# Tuning a nanobody against a DUF960 protein

The target is a DUF960 domain-containing protein from Paenibacillus.

Target sequence: MRHRTFAPRCATKGIHDVLPQSMKLKLFEYVDRQVSSGLDMDYLQIFEFSTKVINSKYHQCIVHRQEVPLRSVEYTICDTDAPLDLTVWIVDEETHATMLLPEEY

Starting nanobody, numbered sequentially along the chain: DVQLVESGGGLVQPGGSLRLSCAASGFTSSLHSMGWFRQAPGKEREFIGAIDLRRDRTYYAISERGRFTISRDNSKNTLYLQMNSLRPEDTAVYYCAASTTPRPPGTEPSDYDYWGQGTLVTVSS

The two are predicted to dock like this:
């Protein structure tokens, strides 16, 4: 069974342009939770960002999923001033992990 | 063979800006990536970012906070590092590097085949 650590880490210019630093680190934190739990990690980690409105406030919803084995986890970040609506990938390229937009692949 | 020559380093006040240049010459058509590293006194060489020359796509160390921008000129023989909002901790020798390996740019010094001599950037009041 392949053990993926998604390290060392980099991001494309496209990610730099659209994600704040705290969100880049948070997405890798979500990956790290699953790795440290010993879960089987696909080379492609998918993060789907969407907006929820709860009690007249914006919340950031993020679905962290992979295809093989199929897994999906949802996170909600409450009271978000400027929620994002996009998809982000983290790809294990064997020597490092790259955070990128799907259109950059 | 490829030669890399950095320029643009110097003394700058905190909060200032500086643009570094890396001129590539020789058999530059063999290059797949170019990147920037820096080395502060007593530390290991640190990856800043790189460009995939074939896909024309830039990559940055995940720790980068949006102060640095990598670009190149229309001739594609000169790589730039634009550094804004400089702080004393940015004081280092900045290196340009290039690789002939046909895959996404690496983040480790060992991933690069060619190196410049470096240019010193000092951020001090």

All structures and binding effects here are computed predictions, so experiments might tell a different story.

## 1. Y59H and P105L

Q: The starting nanobody has no reliable pose, so the contacts of its Y59 (CDR2) and P105 (CDR3) are unknown. After Y59H and P105L, how well does it bind?

A: Probably less well, the prediction says. The mutant cannot be placed reliably either, leaving the loss unexplained. The start remains the working design.

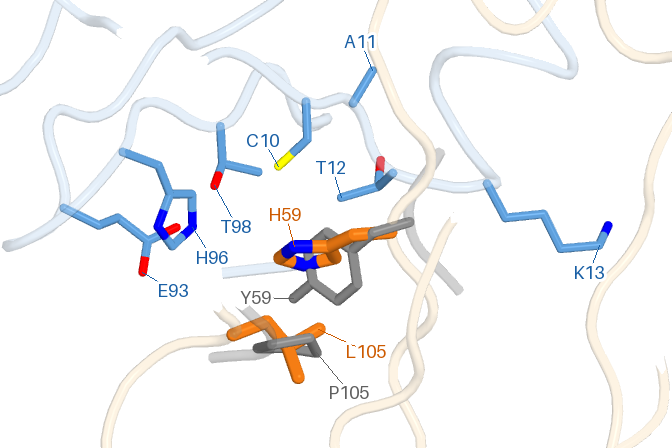
Y59H and P105L, with old side chains gray, new ones orange, and target residues including C10, T12 and H96 blue. Dashes in these pictures mark polar contacts in a single prediction; a bond that most other predictions lack is treated as absent in the text.

## 2. T58I and P102R

Q: Binder T58 (CDR2) and P102 (CDR3) also have no known partners. What would you expect T58I and P102R to do to binding?

A: They are predicted to strengthen it greatly, and both enter the working design. A clear pose emerges, with I58 packing against target K13 and their backbones hydrogen bonding. R102 finds no steady partner. Isoleucine may suit lysine's hydrocarbon stem, though neither edit is tested alone.

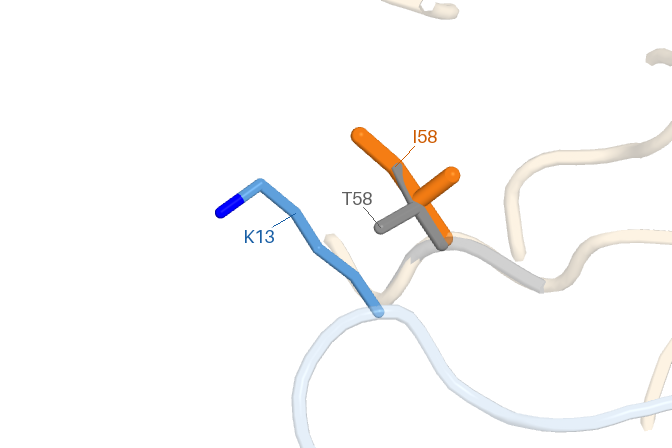
T58I beside target K13.

## 3. R57E and P104N

Q: Binder R57 (CDR2) rests on target E104 and hydrogen bonds to its backbone, while P104 (CDR3) grazes target E93 and H96. With R57E and P104N, is binding tightened or loosened?

A: Greatly loosened in the model, which no longer settles on a pose. Placing one glutamate beside another may cause repulsion, and losing proline may slacken the loop. Both edits are dropped.

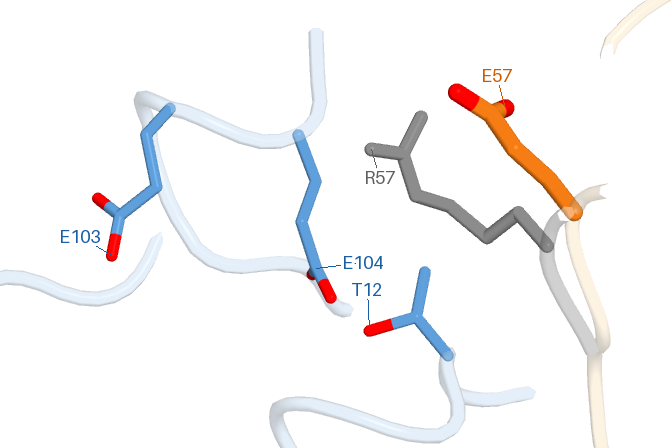
R57E with target T12, E103 and E104.

## 4. Y59N

Q: Binder Y59 lies against target T12 and T98. If Y59N were made, would binding suffer?

A: No, it is predicted to hold about steady. N59 leans on target C10 instead, suggesting that the aromatic ring is dispensable. The working design keeps Y59.

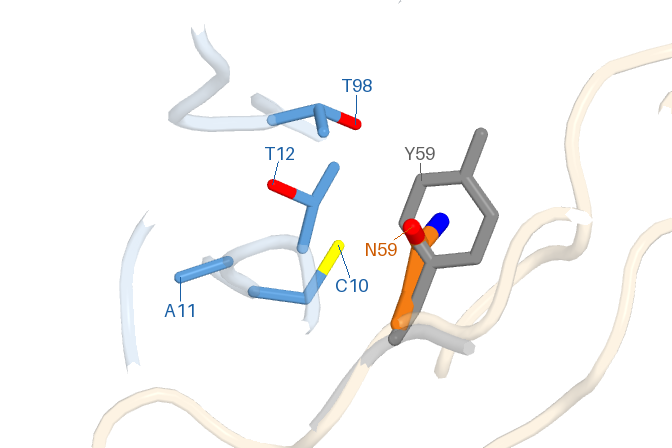
Y59N with target C10, T12 and T98.

## 5. P105A and G106R

Q: In CDR3, the backbone of P105 hydrogen bonds to target H96, which G106 brushes. If we make P105A and G106R, do we lose affinity?

A: Yes, predicted affinity falls, and neither edit stays. A105 preserves the bond, while R106 has no lasting contact. Replacing proline and glycine may disturb the loop's preferred shape.

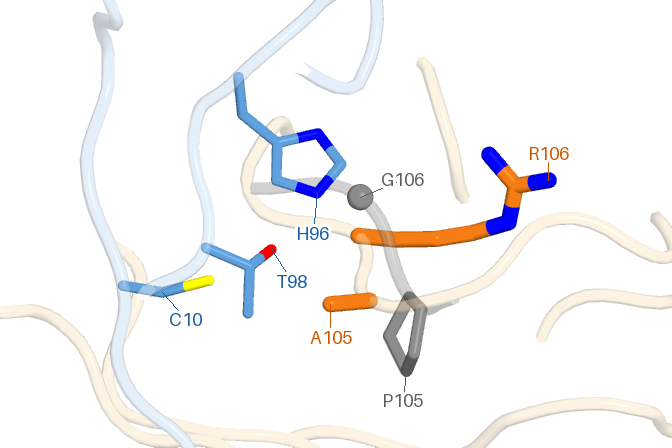
P105A and G106R near target C10, H96 and T98.

## 6. Y59R and G106R

Q: Binder Y59 still touches target T12 and T98, and G106 skims target H96. Should Y59R and G106R go into an affinity-maturation round?

A: They are optional: computed binding is about the same, and the working design stands. The pose is different, however. R59 forms salt bridges with target D42 and E67 and meets its Y43 and V68, while R106 also pairs with E67. These charge pairs may offset leaving the earlier pose.

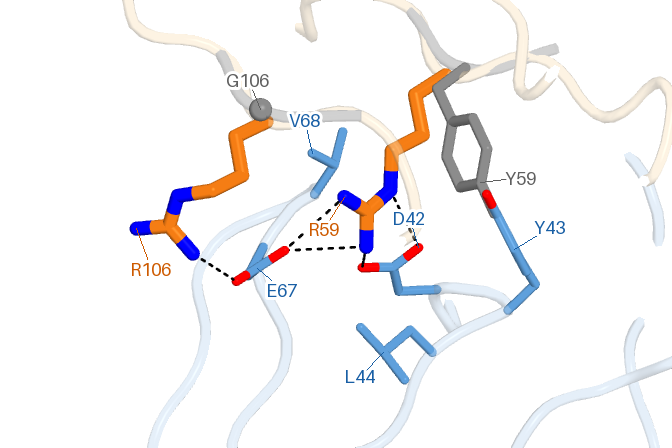
Y59R and G106R near target D42, Y43 and E67, with the old binder laid onto the new pose.

## 7. D111S

Q: D111 in CDR3 only just reaches target T95. After D111S, how well does the nanobody bind?

A: Probably better, according to the model, so the edit is kept. S111 makes no steady contact with the target, so contacts do not explain the gain.

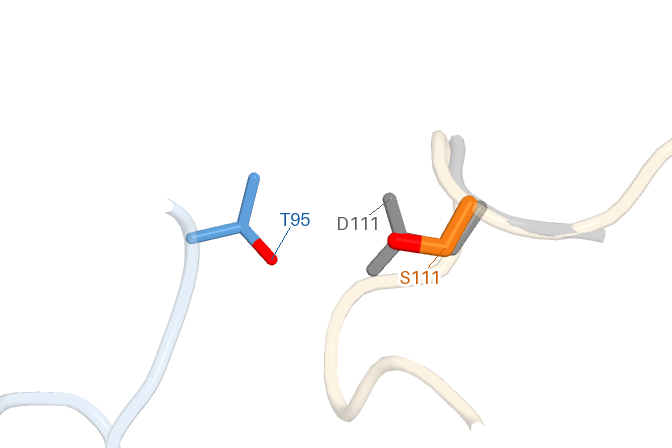
D111S beside target T95.

## 8. G106T and T107Q

Q: In CDR3, G106 grazes target H96, and T107 sits against target C10 and H96. What would you expect from G106T and T107Q?

A: Much weaker predicted binding, with no dependable pose. Glutamine may be too long for this spot, or the loop may miss glycine's flexibility. Neither edit is kept.

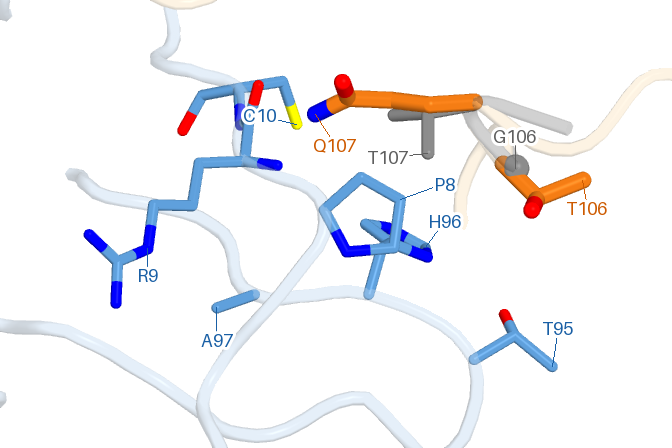
G106T and T107Q near target P8, C10 and H96, with the mutant laid onto the earlier pose.

## 9. T107V and E108I

Q: Binder T107 contacts target C10 and H96, and its neighbor E108 rests on target P8. With T107V and E108I, is binding tightened or loosened?

A: Tightened, by the look of the prediction, and both join the working design. V107 adds target P8 to threonine's contacts, while I108 only brushes it. Valine swaps threonine's hydroxyl for a methyl, which plausibly suits this fairly nonpolar patch, though either edit could be responsible. Elsewhere, binder Y59 gains target C10, and framework I62 gains target A11 but loses a backbone hydrogen bond with target R9.

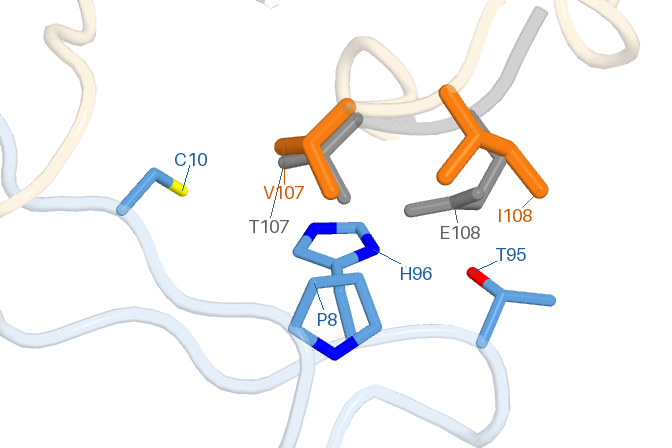
T107V and E108I with target P8, C10 and H96.

## 10. V107H

Q: Binder V107 nestles among target P8, C10 and H96. If V107H were made, would binding suffer?

A: Yes, predicted binding suffers badly, and the pose becomes uncertain. Histidine's polar ring is probably too bulky here. V107 stays.

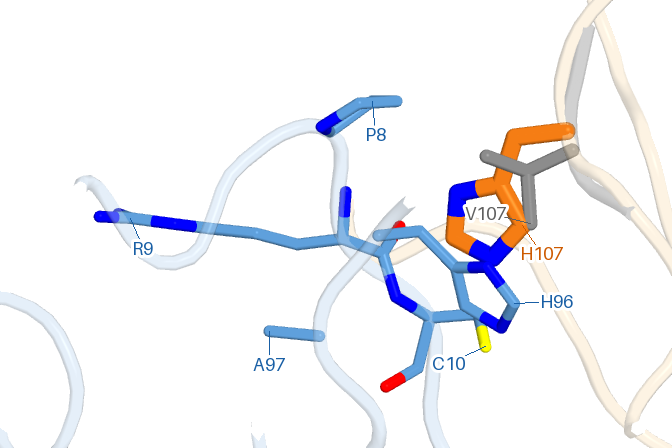
V107H near target P8, C10 and H96, with the mutant laid onto the earlier pose.

## 11. H32N and S111E

Q: Neither H32 (CDR1) nor S111 (CDR3) consistently touches the target. If we make H32N and S111E, do we lose affinity?

A: No, we gain predicted affinity, and both carry forward. N32 remains unengaged, but E111 presses against target T95 and hydrogen bonds to it. Binder I62 regains its bond with target R9 and gives up target A11. Glutamate's reach is a likely help, although H32N may contribute.

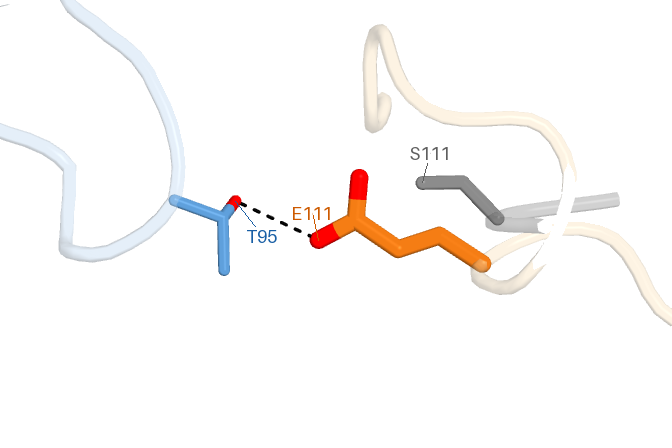
S111E beside target T95.

## 12. Y59Q and V107H

Q: Binder Y59 covers target C10, T12 and T98, while V107 meets target P8, C10 and H96. Should Y59Q and V107H go into a maturation round?

A: No, they sharply undermine modelled binding. The pose shifts: Q59 touches target Y43 and bonds to the backbone of target D92, while H107 hydrogen bonds to target D42 and Y43. Binder I58, E64 and R65 lose their packing against target K13, H16 and Q21, respectively. Given mutant 10, V107H alone could explain the loss.

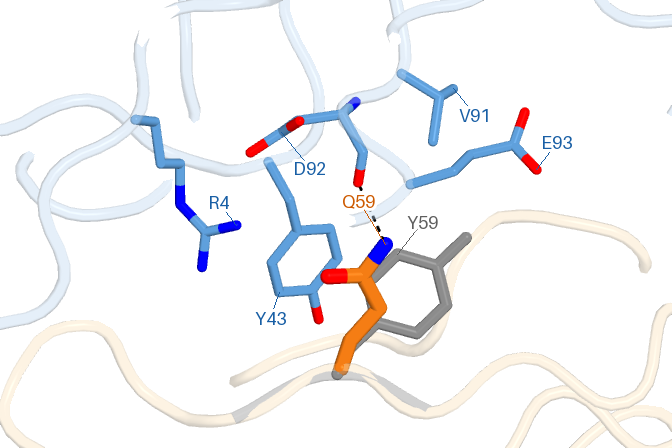
Y59Q near target Y43 and D92, with the old binder laid onto the new pose.

## 13. I108E and E111D

Q: Binder I108 skims target P8 and T95, and E111 hydrogen bonds to that threonine. After I108E and E111D, how well does the nanobody bind?

A: Less well, the model suggests, so neither is kept. E108 settles against target P8, but D111 loses hold of target T95, perhaps because aspartate is one carbon shorter.

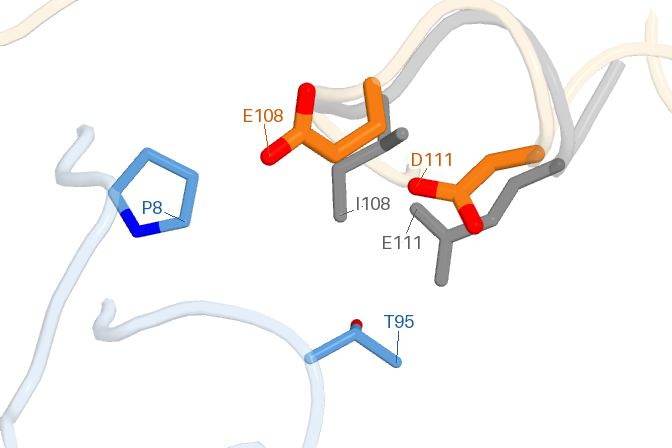
I108E and E111D with target P8 and T95.

## 14. P105L and V107W

Q: Binder P105 now only brushes target H96, while V107 contacts target P8, C10 and H96. What would you expect P105L and V107W to do?

A: They greatly weaken predicted binding and are discarded. L105 still grazes H96, and W107 keeps P8 and H96 but misses C10. Binder P104 and E111 also let go of target E93 and T95, respectively. Tryptophan's bulk may displace the loop, though losing proline could matter too.

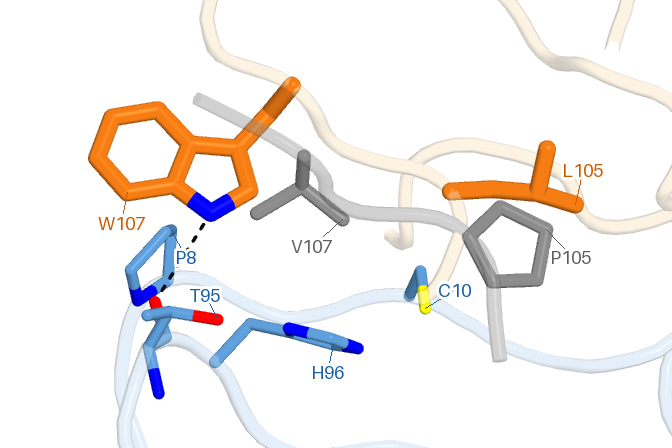
P105L and V107W with target P8, C10 and H96.

## 15. R102K and G106D

Q: Binder R102 now hydrogen bonds to target T95 and the backbone of target E93, while G106 skims target H96. With R102K and G106D, is binding tightened or loosened?

A: Seemingly neither in the prediction, so the working design stands. K102 keeps only the T95 bond, and D106 bonds to T95 and rests on H96. Binder I108 gains T95 as binder E111 loses it, and binder I62 leaves target C10. Gains and losses may cancel.

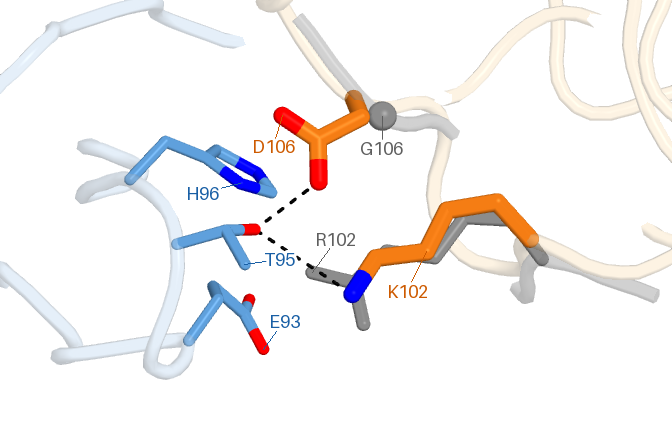
R102K and G106D with target E93, T95 and H96.

## 16. R57K and R102H

Q: Binder R57 lies against target T12 and E104, bonding to the latter's backbone, and R102 bonds to target E93 and T95. If R57K and R102H were made, would binding suffer?

A: Yes, it is expected to suffer, so both arginines stay. K57 scarcely reaches E104, and H102 has no steady partner. Binder E111 loses packing against target T95, while binder I62 picks up target A11. Arginine's length and multiple hydrogen bond donors may matter at either position.

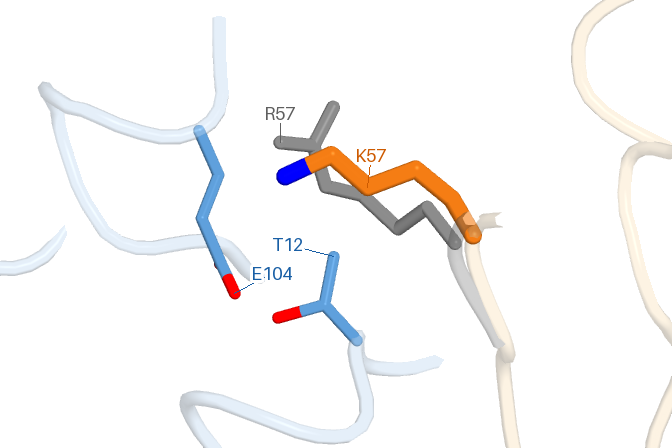
R57K with target T12 and E104.

## What this target wants

The best design is mutant 11, predicted to bind far better than the start. It carries H32N, T58I, P102R, T107V, E108I and D111E, the last by way of serine.

Final sequence: DVQLVESGGGLVQPGGSLRLSCAASGFTSSLNSMGWFRQAPGKEREFIGAIDLRRDRIYYAISERGRFTISRDNSKNTLYLQMNSLRPEDTAVYYCAASTTRRPPGVIPSEYDYWGQGTLVTVSS

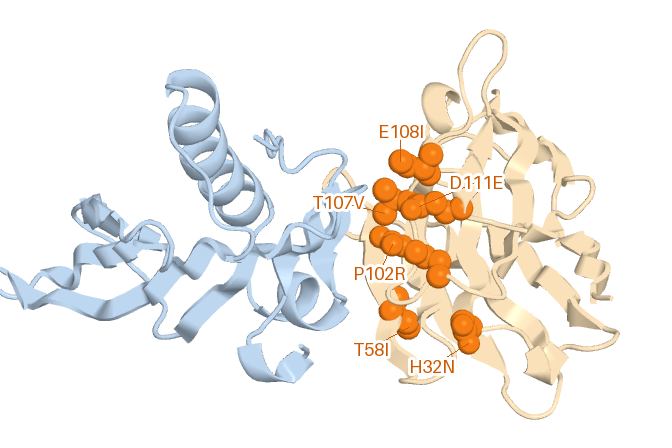
The final complex, with the target pale blue, the binder pale orange, and side chains that differ from the start as orange spheres.

The predictions favor a binder whose CDR2 and adjoining framework run along the target's backbone, with I58, Y60 and I62 hydrogen bonding to target K13, A11 and R9. Binder E64 and R65 add packing against target H16 and Q21. Arginine appears preferred at binder position 57, facing target E104, whereas position 59 accepts tyrosine or asparagine.

In CDR3, the predictions favor a compact, nonpolar side chain at 107, against target P8, C10 and H96. They also favor long hydrogen bonding side chains that reach target T95, namely arginine (or perhaps lysine) at 102 and glutamate at 111, with binder P104 resting on target E93.

The clearest things to avoid in the binder are histidine at 107 and aspartate at 111. Paired edits also argue, less certainly, against other large residues at 107, an acid at 57, and replacing the prolines at 104 and 105.